Redesigning a nanobody against a NUDIX hydrolase

The target is a NUDIX hydrolase from Alphaproteobacteria: MASQETFVAQSGIIPYRNKGKDLEVLLITSVGSSRWILPKGHIEDGMSPRESATKEALEEAGVNGTVSTKKIGDYTYSKKEKKNGPIYKVDIYAMHVNFELEIWPEEGERRRKWMPIQEAIKSVNEKGLRSVIRHFSELMGK

The starting binder is this nanobody, numbered sequentially along its chain: QVQLVESGGGLVQAGGSLRLSCAASGSDGIPYTEGWYRQAPGKQRELVAAIKSNGYIKYADSVKGRFTLSRDNAKNTVYLQMNSLKPEDTAVYYCNVISRMLYWGQGTQVTVSS

All structures and binding effects here are inferred by computation, not observed in experiments.

The first design makes the replacements R100K/M101T/L102Y in the binder's CDR3. R100 forms a salt bridge with target E44 and lies against M47 and K55, M101 grazes target L58, and L102 meets target L58, N64 and L101. Is this variant predicted to be a poorer binder than the starting design?

Result: Yes, a far poorer one. No reliable pose emerges, so there are no new contacts to explain the drop.

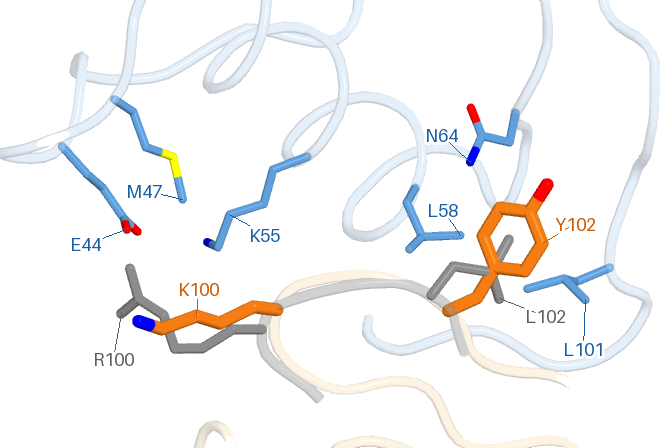
R100K/L102Y near target E44, K55, L58 and N64, with old side chains gray, new ones orange and target residues blue. The close-ups each come from a single predicted structure, whose polar contacts are dashed; the text goes by what most predictions agree on, which may be fewer bonds.

Next comes Y56H/N96D/I98Y/R100N, again from the starting design. Binder Y56 and N96 brush target I103 and L101 respectively, I98 rests on target L58, L101 and P105, and R100 holds its salt bridge. Is predicted binding gained or reduced?

Result: Reduced. The model again cannot place the binder confidently. Tyrosine may be too bulky for the hydrophobic spot at 98, but any of the four changes could be responsible.

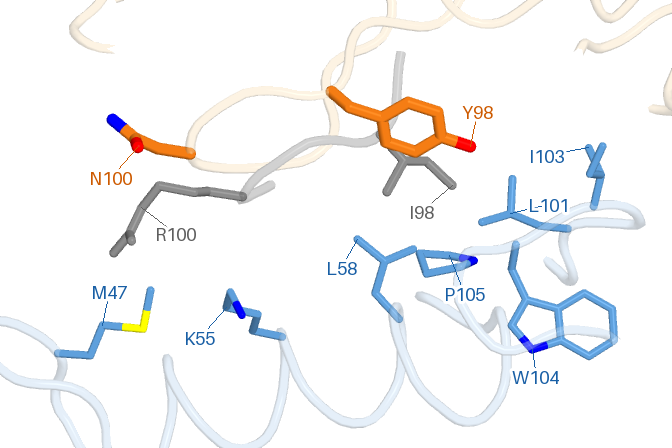
I98Y/R100N laid onto the earlier pose, with target K55, L58, L101 and P105.

R100P/M101F replaces the binder's salt-bridging arginine and the methionine that grazes target L58. True or false: this variant is predicted to bind less tightly than the starting design?

Result: False; it is predicted to bind more tightly and becomes the best design so far. P100 touches target K55, while F101 lies across M47, E51 and K55. The ring can cover methionine and the aliphatic stems of the charged residues, and proline may steady the loop. Together they apparently outweigh the lost salt bridge.

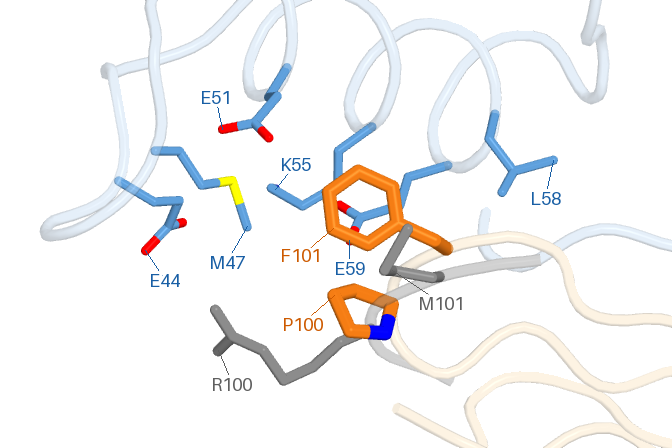
R100P/M101F with target E44, M47, E51 and K55.

T33L/E34M/I98V changes CDR1 and CDR3. Binder T33 now sits against target W104 and P105, E34 has no lasting contact, and I98 touches target L58, L101 and P105. Should we expect worse binding than from the best design so far?

Result: No, it should bind far better, and all three replacements carry forward. L33 settles against target I103, as does the binder's framework L47. V98 keeps only target L58, and M34 still has no steady partner. Hydrophobic cover for I103 is a plausible benefit, though the contacts hardly explain so large a gain.

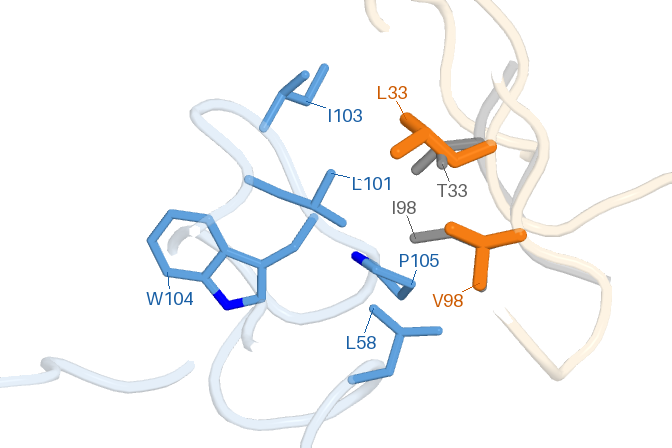
T33L/I98V with target L58, I103, W104 and P105.

In D28T/Y32L/L33I/V98I, the outgoing D28 has no steady contact, Y32 touches target E59 and P105, L33 touches I103, and V98 touches L58. Does this improve predicted binding?

Result: No, it stays about the same, and the replacements are dropped. L32 keeps the tyrosine's partners and T28 has none. I33 adds target W104 and P105, and I98 adds P105, while binder K52 stops leaning on that proline. The similar aliphatic side chains seem merely to redistribute the packing.

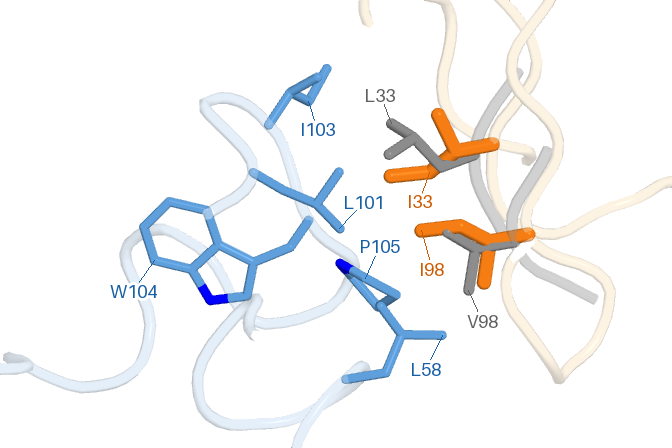
L33I/V98I with target L58, I103, W104 and P105.

Y32L/V98I takes just two of those replacements, at the binder tyrosine beside target E59 and P105 and the valine on L58. Does it gain or lose predicted affinity?

Result: Neither, so the best design so far stands. L32 keeps both partners, I98 adds target P105 and L33 reaches target W104, but binder K52 loses its hydrogen bond to that tryptophan's backbone. Position 32 appears not to need a ring, and 98 seems to accept valine or isoleucine.

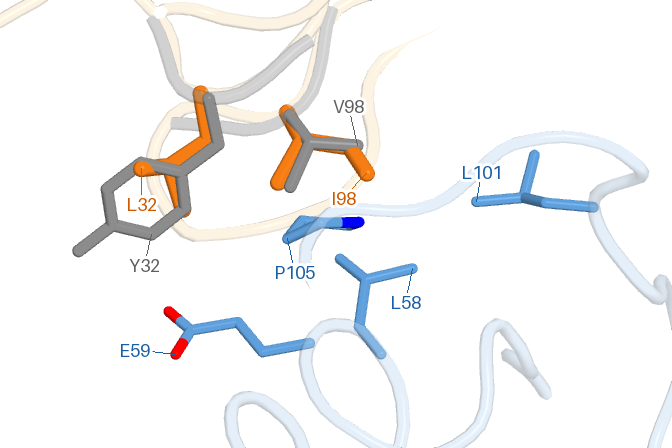
Y32L/V98I with target L58, E59 and P105.

Y32H/Y56F/L102W puts different aromatics into each binder CDR. Y32 contacts target E59 and P105, Y56 contacts I103, and L102 contacts L58 and N64. Is this predicted to be a poorer binder?

Result: Yes, far poorer. H32 retains only target P105, F56 stays on I103, and W102 extends to F99. Binder K52 again loses its bond to target W104, but that was tolerated before. Tryptophan may fit leucine's site badly, although the contacts do not settle the cause.

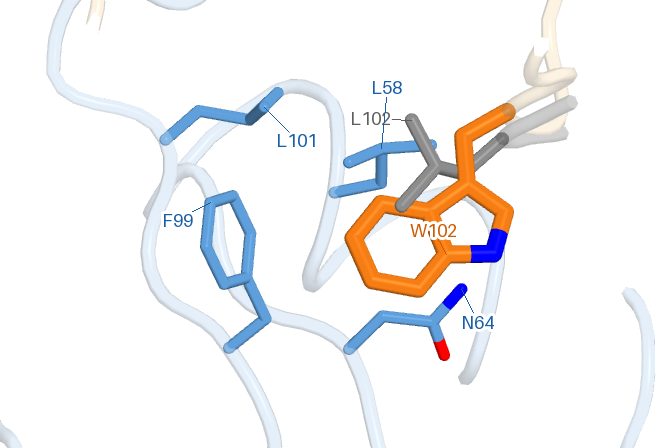
L102W with target L58, N64, F99 and L101.

Y32H/L33Q/V98K alters the binder residues touching target E59 and P105, I103, and L58, respectively. Is computed binding gained or reduced?

Result: Greatly reduced, with no dependable pose. Burying an amide or a charge against hydrophobic side chains is usually costly, which may be the trouble at 33 and 98.

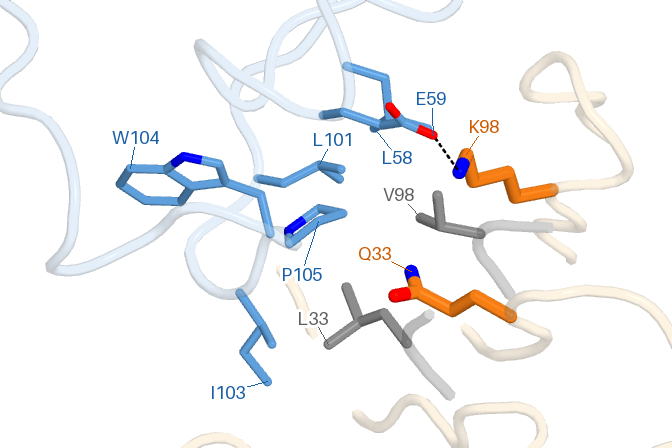
L33Q/V98K with target L58, L101, I103 and P105.

D28I/G29R/P31I/Y32K rewrites much of the binder's CDR1. Of the old residues, only Y32 has steady contacts, with target E59 and P105. True or false: this variant is expected to bind less tightly?

Result: False; it is expected to bind more tightly, making it the best design so far. K32 keeps target P105, R29 skims M47, and neither isoleucine finds a lasting partner. Binder K52 loses its bond to target W104. These contacts do not explain the gain. A changed loop shape or added positive charge near the target's glutamates might.

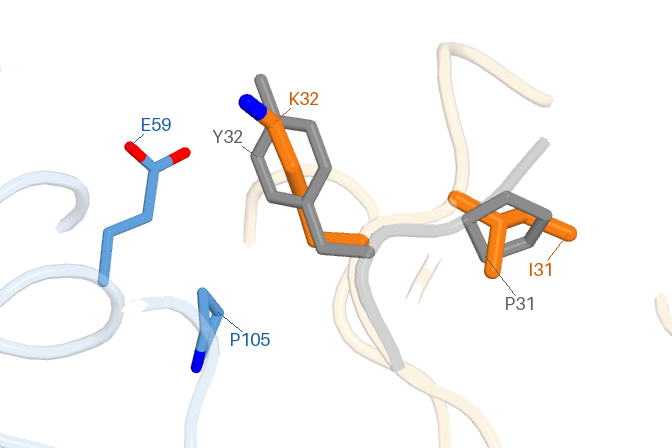
P31I/Y32K with target E59 and P105.

P100L/F101S/L102Y returns to the binder's CDR3. P100 rests on target K55, F101 spans M47, E51, T54 and K55, and L102 meets L58 and N64. Should we expect it to bind worse than the best design so far?

Result: Yes, far worse. L100 only brushes target M47 and K55, S101 only brushes L58, and Y102 keeps leucine's partners. Serine cannot cover the helix face as phenylalanine does, which likely contributes.

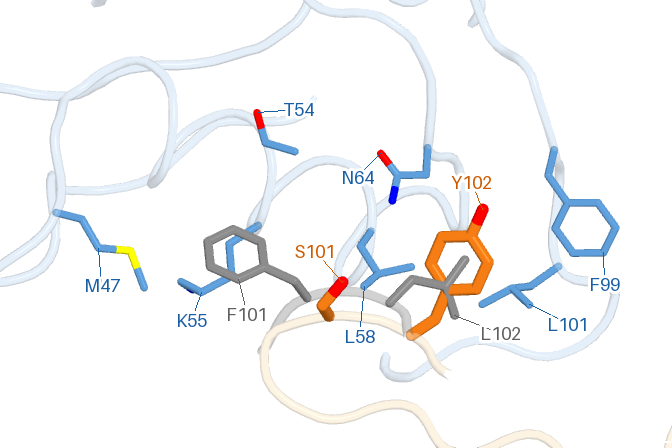
F101S/L102Y with target M47, T54, K55, L58 and N64.

Now consider R29A/N96S/F101V/L102F. Binder R29 and N96 lightly touch target M47 and L101 respectively, F101 covers the patch from M47 to K55, and L102 meets L58 and N64. Does predicted binding go up?

Result: No, it falls sharply. A29 and S96 have no steady contacts, and V101 merely grazes target L58. F102 trades target N64 for F99 and L101, while binder Y37 and L47 lose their hydrogen bonds to target E102. The design probably suffers both from the uncovered helix and from a disturbed framework contact.

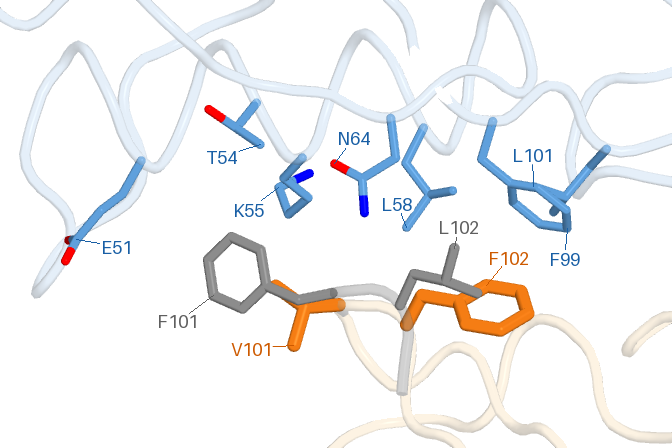
F101V/L102F with target E51, K55, L58, N64, F99 and L101.

L33S/P100T replaces the binder leucine on target I103 and the proline on K55. Does it gain or lose affinity in the model?

Result: It loses predicted affinity. T100 still touches target K55, but S33 has no steady partner. Binder K52 swaps its backbone partner from target E107 to W104. Lost cover for I103, a looser CDR3 or both could account for the decline.

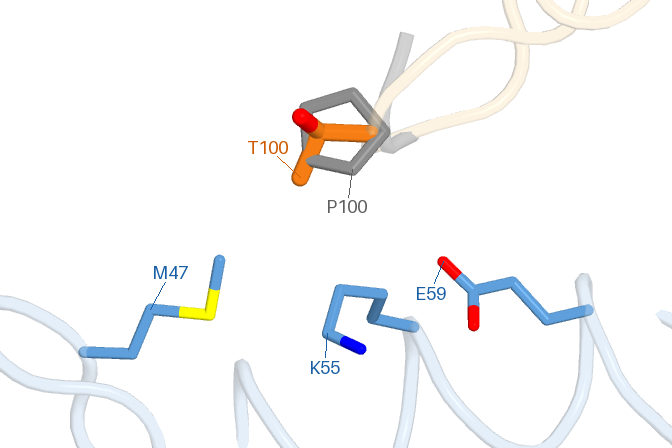
P100T with target M47, K55 and E59.

K58R/P100W changes that proline along with a CDR2 lysine. Binder K58 hydrogen-bonds to the backbone of target E102, lies against I103 and forms a salt bridge with E107. Is the variant a poorer binder by prediction?

Result: Yes, poorer. R58 preserves both polar interactions but leaves target I103. W100 adds M47 to its K55 contact, while binder F101 loses target E51. The large ring may nudge its neighbour out of place, though the arginine could also be at fault.

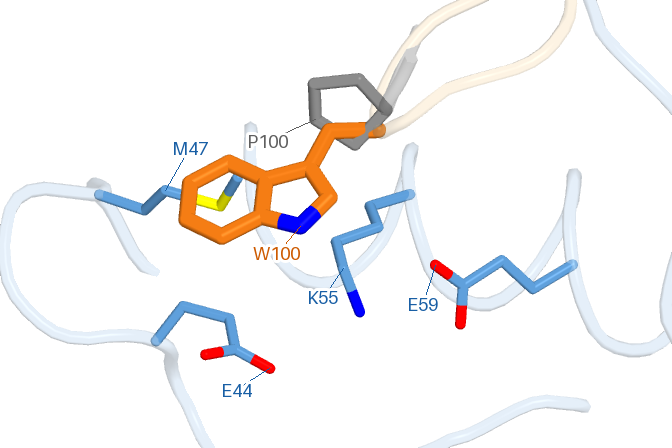
P100W with target E44, M47, K55 and E59.

K32Y/K52W exchanges two binder lysines. K32 touches target P105, while K52 lies on I103 and P105 and hydrogen-bonds to the backbones of P105 and E107. Is modelled binding gained or reduced?

Result: Greatly reduced. Y32 regains target E59. W52 contacts I103, P105 and E107 and bonds to the backbones of target W104 and P105. However, binder Y56 leaves I103 and K58 loses its bond to target E102. Tyrosine at 32 served in earlier designs, so crowding by tryptophan is the likelier cause.

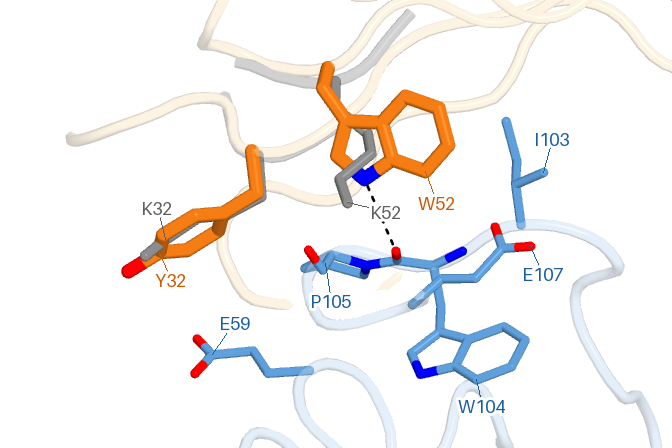
K32Y/K52W with target E59, I103, W104, P105 and E107.

F101L/L102T replaces the binder ring on target M47, E51, T54 and K55 and the leucine on L58 and N64. True or false: this variant is predicted to bind less tightly?

Result: True, much less tightly. Binder L101 retains only target K55 and T102 only L58, and binder L47 loses its backbone bond to target E102. Both side chains seem too small for their sites.

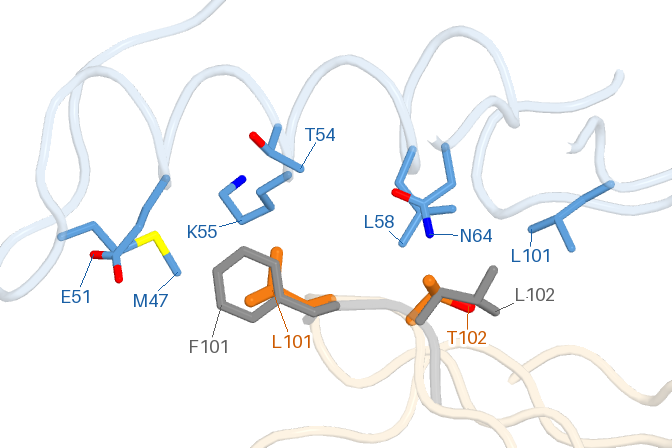
F101L/L102T with target M47, E51, T54, K55, L58 and N64.

In R29V/L102I, the binder gives up the arginine skimming target M47 and the leucine on L58 and N64. Should we expect worse binding than from the best design so far?

Result: Yes, worse. V29 has no lasting contact, while I102 keeps leucine's partners and adds target L101. The contacts offer little explanation; isoleucine's different branching or the lost charge at 29 could matter.

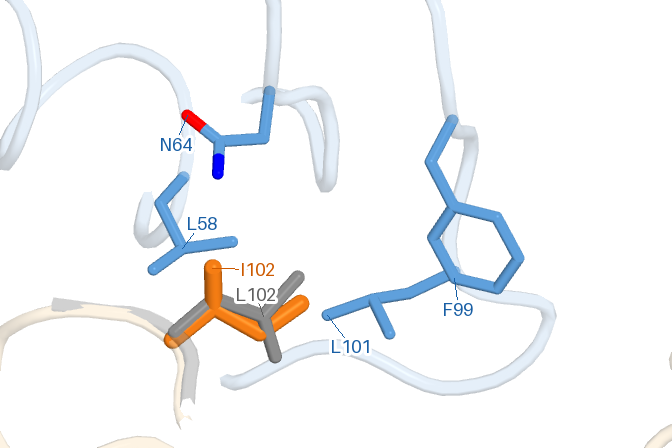
L102I with target L58, N64, F99 and L101.

L33F/K52E/K58V/V98F changes the binder's aliphatic contacts with target I103 and L58, plus both lysines that bond to the target's E102 to E107 loop. Does it improve predicted binding?

Result: No, it is far worse, and no convincing pose is found. Losing both lysines and adding a negative charge near target E107 is probably unfavorable, and the two rings may not fit.

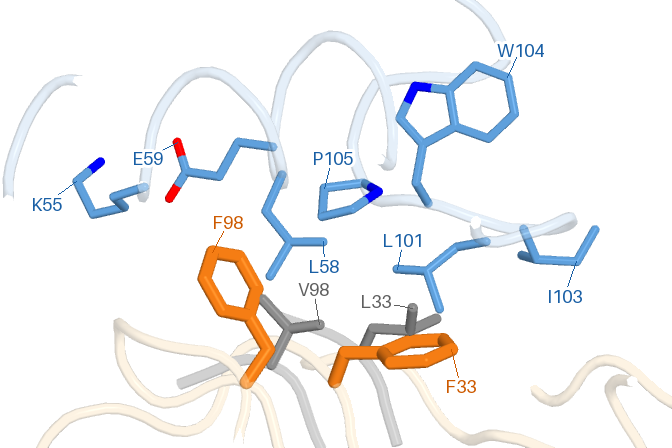
L33F/V98F with target L58, L101, I103 and P105.

The best design overall combines R100P/M101F, T33L/E34M/I98V and D28I/G29R/P31I/Y32K. It has a confidently modelled interface and is predicted to bind far better than the start: QVQLVESGGGLVQAGGSLRLSCAASGSIRIIKLMGWYRQAPGKQRELVAAIKSNGYIKYADSVKGRFTLSRDNAKNTVYLQMNSLKPEDTAVYYCNVVSPFLYWGQGTQVTVSS

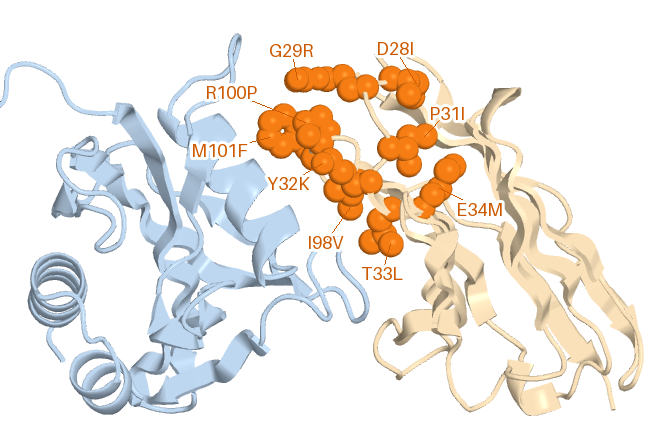
The final complex, with the target pale blue, the binder pale orange and side chains that differ from the start as orange spheres.

Because the replacements came in groups, what this target wants from any one position is an inference. On the helix side, the predictions favor a broad ring at binder 101 covering target M47, E51, T54 and K55, with proline at 100 and leucine at 102 against L58 and N64. Position 98 suits valine or isoleucine on target L58, and 33 suits leucine or isoleucine on I103.

Along the target's E102 to E107 loop, the predictions favor keeping binder K52 and K58, whose slender chains lie on I103 and donate hydrogen bonds to the backbone, with K58 also pairing with E107. Binder Y37, R45, L47 and W104, never varied here, hold the region of target F99 to I103. Position 32 is more permissive, with lysine in the best design.

The predictions argue against smaller side chains at binder 101, aromatics at 52, 98 or 102, a charge at 98, and trading the leucine at 33 for a polar residue. Extra contacts alone are a poor guide, since several designs add them and still lose predicted affinity.